# Comparing nanobody variants against a flavin reductase domain protein

The target is an FMN-binding flavin reductase domain protein from Bacillota, and the sequence used here may cover just one domain of it.

Target sequence: MKELHIAQVSEKIINELPDGALLTVESNGKLNTMAIGWATLGRVWNKPILTVMVRFSRFTHDVIKNADSFTVSFSTEGKLKEIIAKCGSKSGRDIDKFKEYNLTPEYVEGIESPYIAEGDLHLVCKMVYKNTMEPELLSDEIKDRWYKDNDYHTIYYGEVVKVLKNE

Starting nanobody: QWQLVESGGGLVQAGGSLRLSCTASGFLVSKFFMGWYRQTAGNEREWVAFIFTFGETDYADSVKGRFTISRDNAKNTVYLQMNSLKPEDTAVYYCAAFVPGTDNNSWGQGTPVTVSS

Predicted complex (target, then binder):
């Protein structure tokens, strides 16, 4: 596993999001992973910041709300992409995804949330902020297209403290 | 709204070839991670091949070298070229489009393929 600077991978991350990634969170003895395809990467507060979004209805919403970290793991390999496709809204409440899909958690010193070793690029994040969407602030187009069921997101802001690449 | 329609299945002798087609409506195949799965009676759907948004492909070990996934963006269609078919390839083949982080991926109705010895 090789450590990189975020600027070396920012284009790859944005381009790979439509193919999905795994958001992994551990807090208070609970560990979960879920598929994501929506995120932002930028600089805020003079830090490299990754934002991730978690809907109110997701099991991860319950795990991440008091977490001090999260990770995002990317891969183009078919095995991980199949797991991403299967990681729907229900699996964390109903199954141990790590055991079910034979996923290997790996830890960075000082960070509670593991990354998934089967991925090839990992963003390791410390939680720095969150905010829940105010529905009246959404444009009508976005609200009508994505939030007709009132299942809004909380947006989590993580400082990217490590970027790890599998060689 | 979103629909996937598979075609091209049928009966073929071992060693033969088939080309499956999956035509999408309501979305562009180039914008989503797409794939083929197959299913035999009493078993879970099994991954066969993926094509990613930037055109990279990947295959299950059981079909590597025999099957090729491709897409034609002008026809909004994903293909599975199946060569050197074996009786073990007999299954219903499903096309899928994946939207990571959602509850529902889009699936076609399936197209049956029978490989006779």
């Amino acid at each position: 596993m090789k450590e990189l600077h975020i600027a070396q991978v920012s284009e790859k991350i944005i381009n790979e999001l439509p193919d999905g990634a795994l958001l992994t969170v551990e807090s208070n003895g609970k560990l979960n992973t879920m598929a994501i395809g929506w995120a932002t990467l930028g600089r805020v507060w003079n830090k490299p910041i990754l934002t991730v979004m978690v809907r109110f209805s997701r099991f991860t919403h319950d795990v991440i709300k008091n977490a001090d970290s999260f990770t995002v793991s990317f891969s183009t390999e078919g095995k991980l992409k199949e797991i991403i496709a299967k990681c729907g809204s229900k699996s964390g409440r109903d199954i141990d995804k790590f055991k079910e899909y034979n996923l290997t958690p790996e830890y960075v010193e000082g960070i509670e949330s593991p990354y998934i070793a089967e991925g090839d690029l990992h963003l390791v994040c410390k939680m720095v902020y969150k905010n829940t969407m105010e529905p009246e602030l959404l444009s009508d187009e976005i609200k009508d297209r994505w939030y007709k069921d009132n299942d809004y997101h909380t947006i989590y802001y993580g400082e990217v403290v490590k970027v790890l690449k599998n060689e | 709204q979103w629909q996937l329609v598979e075609s091209g299945g049928g009966l073929v002798q071992a060693g033969g070839s088939l080309r499956l087609s999956c035509t999408a409506s309501g979305f562009l195949v180039s914008k989503f991670f797409m794939g083929w799965y197959r299913q035999t009676a009493g078993n879970e759907r099994e991954w066969v091949a993926f094509i990613f948004t930037f055109g990279e492909t990947d295959y299950a070990d059981s079909v590597k070298g025999r099957f090729t996934i491709s897409r034609d963006n002008a026809k909004n269609t994903v293909y599975l070229q199946m060569n050197s078919l074996k009786p073990e390839d007999t299954a219903v083949y499903y096309c899928a489009a994946f939207v990571p982080g959602t509850d529902n991926n889009s699936w076609g109705q399936g197209t049956p393929v029978t490989v006779s010895s």

The site on the target includes helical residues around Asp19, Lys81 and Trp146, strand residues such as Arg55 and His153, and loop residues such as Gly37, Trp38 and Arg58. All structures and binding effects described here are computed, and none has been measured. Each variant is built on the current lead, initially the starting nanobody, and compared with it.

## 1. F33I and T102E

Together, F33I and T102E score above the starting design. In CDR3, Thr102 only grazes the target, whereas Glu102 lies against target Trp38 and forms salt bridges with Arg55 and Arg58. In CDR1, the smaller Ile33 keeps the contact with target Asp19 but gives up Lys81.

Placing a carboxylate beside arginines is a plausible source of the gain, although the mutations are not tested separately. Both are carried forward.

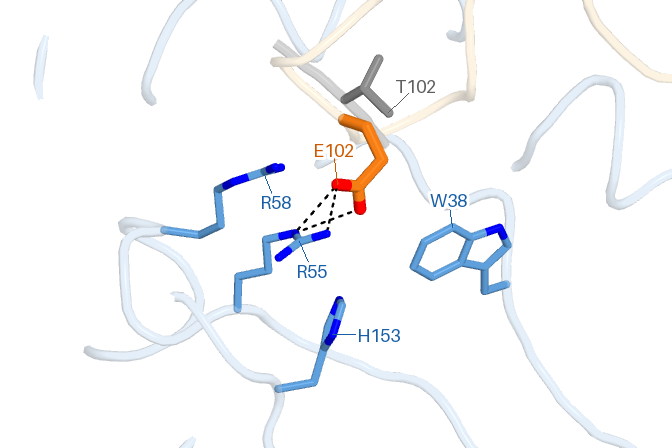
T102E is shown with the old side chain in gray, the new one in orange, and target Trp38, Arg55, Arg58 and His153 in blue. Here and below, any dashes link polar atoms that lie close in one sampled model; some don't hold up in repeat predictions, and the text doesn't count them.

## 2. P100N

P100N ranks far lower than the current lead. Pro100 in CDR3 nestles against target Pro18, Asp19 and Gly20, and its backbone hydrogen-bonds to that of Gly37. Asparagine retains the Gly20 and Gly37 contacts, but trades the remaining packing for a hydrogen bond to the Asp19 backbone. Elsewhere, binder Phe98 loses target Ala85, while binder Phe54 picks up target Glu16.

Proline's ring probably supplies both a close fit and a constrained loop, which an extra hydrogen bond does not replace. Pro100 stays.

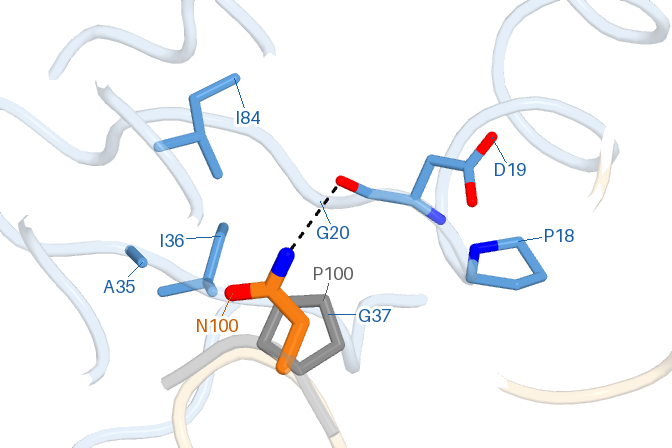
P100N is shown near target Pro18, Asp19, Gly20 and Gly37.

## 3. F98M and P100N

The combination of F98M and P100N is predicted to impair binding. In CDR3, Phe98 rests on target Ala85, which the more flexible methionine hardly reaches. Asn100 hydrogen-bonds to the backbone of target Pro18 and Asp19, again in place of proline's packing there.

Binder Glu102 gains a hydrogen bond to target His153, but the contacts do not clearly explain why the penalty is smaller than for P100N alone. Neither mutation is kept.

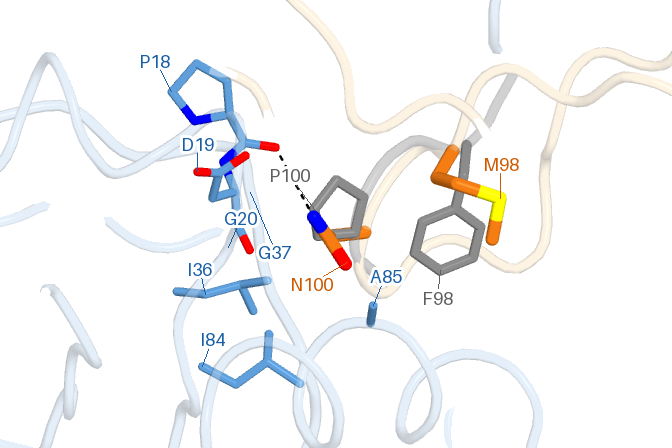
P100N and F98M appear with target Pro18, Asp19, Gly20, Gly37 and Ala85.

## 4. F52L and F98P

With F52L and F98P, the ranking is essentially unchanged. Phe52 in CDR2 spans target Asp19, Lys81 and Ala85, while leucine reaches only Lys81. Pro98 has no lasting contact with the target.

Some packing disappears elsewhere too, though binder Pro100 settles against target Gly37 and binder Glu102 bonds to target His153. These gains may offset the losses, or the aromatic rings may simply be replaceable. The current lead is retained.

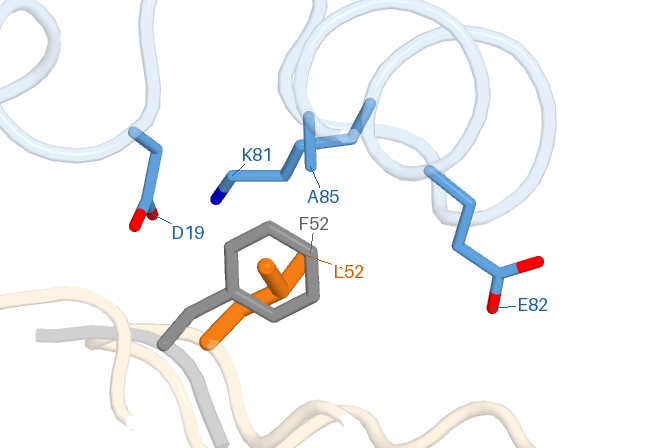
F52L is drawn beside target Asp19, Lys81, Glu82 and Ala85.

## 5. D58S

The calculation favors D58S. Binder Asp58, in CDR2, sits against target Glu82, bringing negative charges close together. Serine is neutral, and its hydroxyl hydrogen-bonds to that same glutamate. Binder Phe50 also gains packing with target Lys86, while binder Ser106 loses a hydrogen bond to target Arg145.

Because the mutation comes alone, the gain belongs to it, most likely through replacing repulsion with a compatible polar contact. Ser58 joins the current lead.

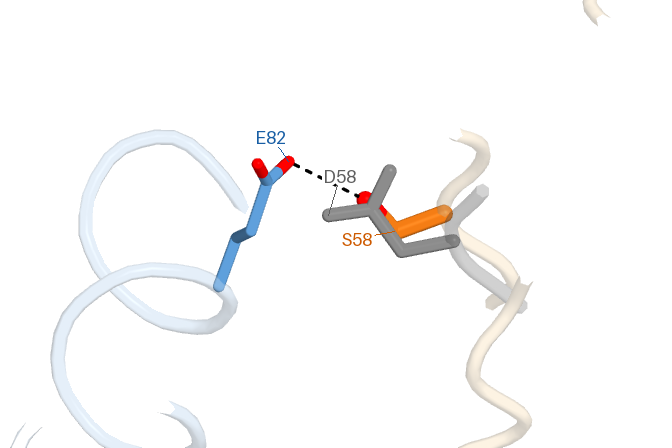
D58S is shown next to target Glu82.

## 6. E56A

E56A scores about level with the current lead. Shortening this CDR2 side chain removes its salt bridge with target Lys81, and alanine finds no stable partner. Meanwhile, binder Val99 and Asn104 gain contact with target Trp146.

The bridge may be worth little overall, as often happens when charged groups must shed water to pair, or the new packing may compensate. Glu56 remains.

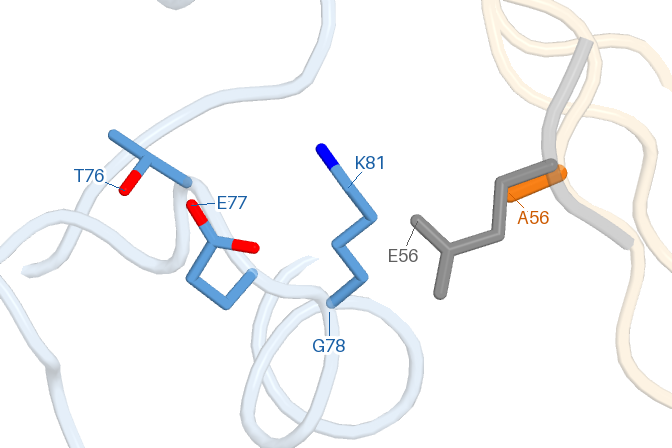
E56A appears alongside target Thr76, Glu77, Gly78 and Lys81.

## 7. N104D

N104D is predicted to leave binding about the same. Asn104 in CDR3 only brushes target Arg145. An aspartate could in principle pair with that arginine, but it makes no persistent target contact in the model. Binder Val99 gains packing against target Trp146 without an evident benefit, and the mutation is not adopted.

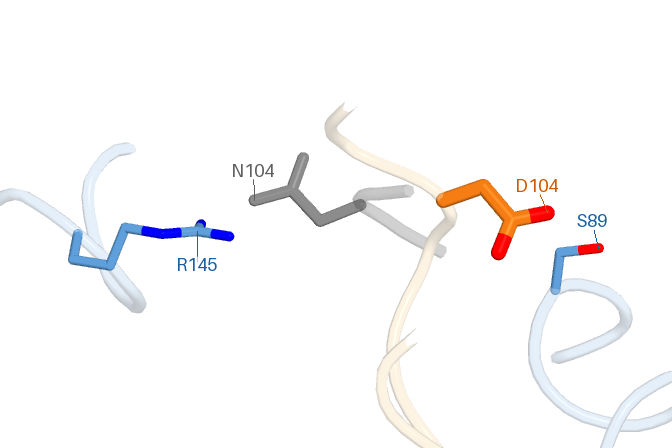
N104D is shown with target Ser89 and Arg145.

## 8. F50Y and E56R

The variant carrying F50Y and E56R, both in CDR2, ranks worse. Phe50 lies against target Ala85 and Lys86, whereas tyrosine keeps only Ala85. Arg56 replaces the salt bridge to target Lys81 with packing against Lys81 and Gly78, plus a hydrogen bond to the Gly78 backbone.

The added hydroxyl may disturb the ring's fit, or a positive charge may be costly beside the lysine. The pair cannot separate these explanations, and both mutations are dropped.

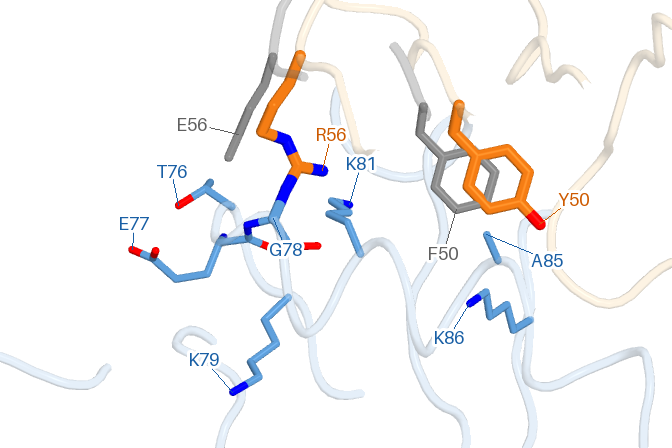
E56R and F50Y are drawn with target Gly78, Lys81, Ala85 and Lys86.

## 9. F50H and G101L

F50H with G101L is strongly disfavored by the calculation. No reliable binding arrangement emerges, so there are no new contacts to interpret. In the current lead, Phe50 covers target Ala85 and Lys86, and the backbone of Gly101 in CDR3 hydrogen-bonds to target Arg58.

Histidine is more polar than phenylalanine, and leucine needs more room and allows fewer backbone shapes than glycine. Either could plausibly disrupt the fit, and neither goes forward.

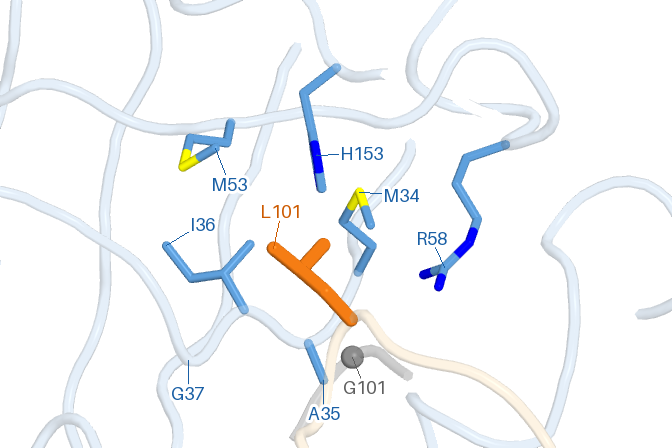
G101L is shown amid target Met34, Ala35, Ile36, Gly37 and Arg58.

## 10. F54Q and N104W

Introducing F54Q and N104W is predicted to improve binding. Phe54 in CDR2 simply leans on target Asn15. Glutamine preserves that contact, hydrogen-bonds to target Glu16 and adds a bond from its own backbone to Asp19. Trp104 has no steady partner, although binder Val99 gains target Trp146 and binder Glu102 bonds to target His153.

An amide seems better suited to this polar helix than a phenyl ring, but an indirect contribution from tryptophan cannot be excluded. Both mutations enter the current lead.

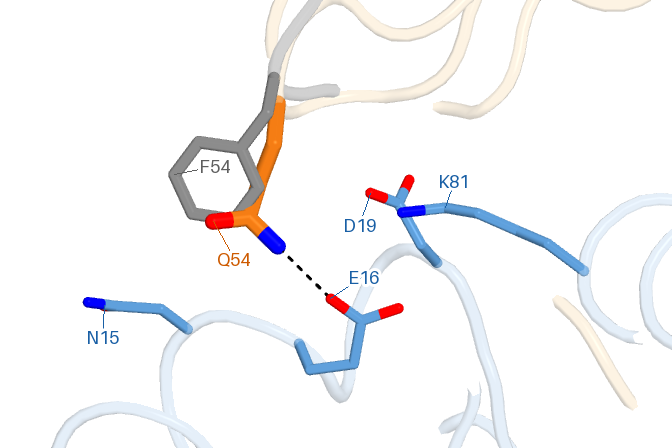
F54Q appears with target Asn15, Glu16, Asp19 and Lys81.

## 11. I33K

I33K scores below the current lead. Ile33 touches target Asp19, so a lysine might be expected to form a salt bridge there. It instead lies against target Ala85, and binder Thr53 loses its packing with target Pro18. The likely cost is a charge brought into the interface without a partner, so Ile33 is retained.

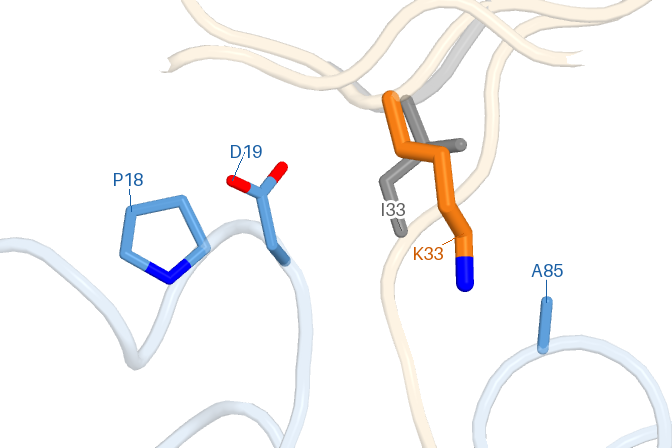
I33K is drawn near target Pro18, Asp19 and Ala85.

## 12. T53F and P100N

Paired, T53F and P100N rank lower. Thr53 in CDR2 hydrogen-bonds to target Asp19 through both its backbone and its hydroxyl. Phenylalanine keeps the backbone bond and contact with target Pro18, but loses the side-chain bond and packing with Asp19. Asn100 once more exchanges packing for a bond to the target backbone.

P100N is already unfavorable alone, so the effect of T53F remains uncertain. Both are set aside.

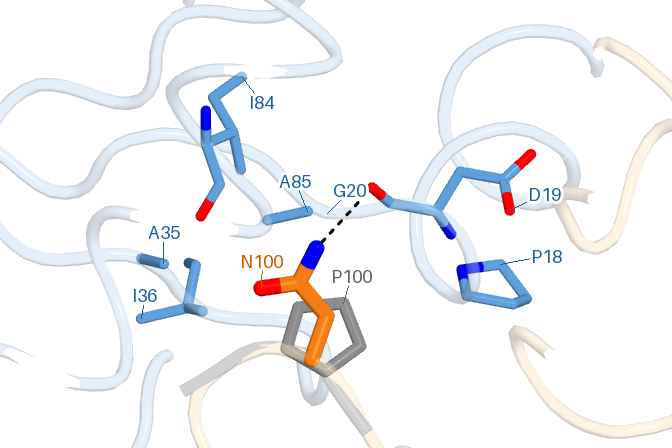
P100N is pictured with target Pro18, Asp19, Gly20 and Ala35.

## 13. K31I and P100M

The calculation disfavors K31I with P100M. Lys31 in CDR1 makes only glancing contact with target Pro18, and isoleucine makes none that lasts. Met100 keeps the backbone bond to target Gly37 and packs against Asp19, Gly20, Gly37 and Ala85, but leaves Pro18.

Such broad contact suggests that hydrophobic bulk does not substitute for proline's shape and rigidity, though K31I may share the cost. The current lead is unchanged.

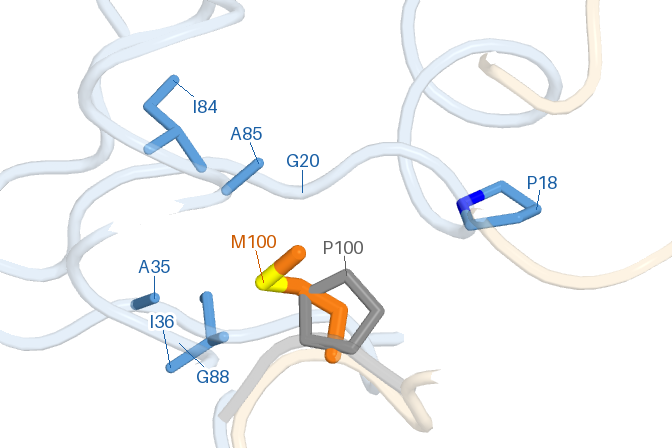
P100M is shown among target Pro18, Gly20, Ile84 and Ala85.

## 14. P100G and E102R

P100G plus E102R ranks worse than the current lead. Glycine removes the proline ring and only skims target Gly37 and Trp38. Arg102 gives up glutamate's contacts with target Trp38 and His153, and turns the salt bridge with Arg55 into a close approach of positive charges. Binder Gln54 also loses its backbone bond to target Asp19.

A looser loop and charge repulsion could both contribute. Neither mutation is retained.

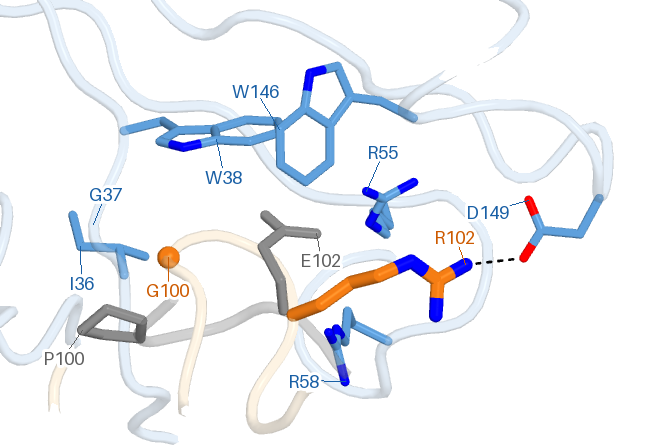
E102R and P100G appear with target Gly37, Trp38, Arg55 and Arg58.

## 15. F52D and D103Y

With F52D and D103Y, the design scores far below the current lead. Asp52 forms a salt bridge with target Lys81, but loses Ala85 and puts a negative charge against Asp19. Nearby, binder Thr53 loses target Pro18, and binder Gln54 loses its backbone bond to target Asp19. In CDR3, Tyr103 rests on target Arg58 and Gly88, where aspartate scarcely reached Arg58.

Disruption around target Asp19 looks the likelier cause, although the tyrosine is not tested alone. Both are discarded.

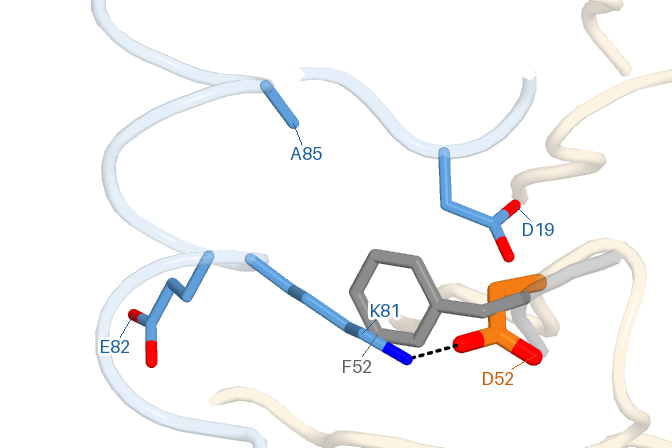
F52D is shown beside target Asp19, Lys81, Glu82 and Ala85.

## 16. V99I and D103R

V99I and D103R leave the ranking about where it was. In CDR3, Ile99 contacts target Trp38 and Trp146 just as valine does. Arg103 forms salt bridges with target Asp149 and Asp151, but also approaches the positive target Arg58, so attraction and repulsion may roughly cancel. The current lead stays.

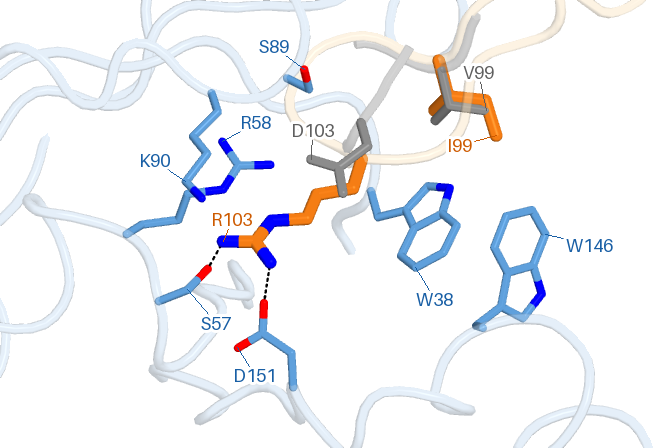
D103R and V99I are drawn with target Trp38, Arg58, Trp146 and Asp151.

## The resulting design

The best design overall is variant 10, which carries F33I, F54Q, D58S, T102E and N104W. It ranks far higher than the start, and its interface is predicted with confidence.

Final sequence: QWQLVESGGGLVQAGGSLRLSCTASGFLVSKFIMGWYRQTAGNEREWVAFIFTQGETSYADSVKGRFTISRDNAKNTVYLQMNSLKPEDTAVYYCAAFVPGEDWNSWGQGTPVTVSS

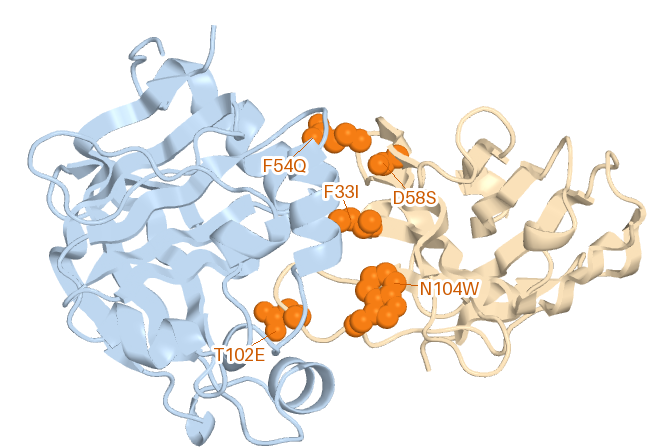
The whole final complex is shown with the target in pale blue, the binder in pale orange, and side chains that differ from the start as orange spheres.

## What this target wants from a binder

In CDR3, the predictions favor proline at position 100, fitted against target Pro18, Asp19 and Gly20. Every variant that replaces it ranks lower. The preferred loop also has Gly101 bonding to target Arg58, an acidic Glu102 facing target Arg55 and His153, and valine or isoleucine at 99 against target Trp38 and Trp146.

In CDR2, they favor neutral hydrogen-bonding side chains opposite the target's acids: Thr53 at Asp19, Gln54 at Glu16 and Ser58 at Glu82, with the serine best supported. Nonpolar packing comes from binder Ile33, Phe50 and Phe52, although leucine is tolerated at 52 in one pairing. Binder positions 56, 98, 103 and 104 each accept at least one substitution without a clear penalty.

The predictions argue against placing like charges near target Asp19, Glu82 or Arg55, and against lysine at binder position 33. More tentatively, since these mutations come in pairs, they also discourage polar rings at binder position 50 and bulk at 101.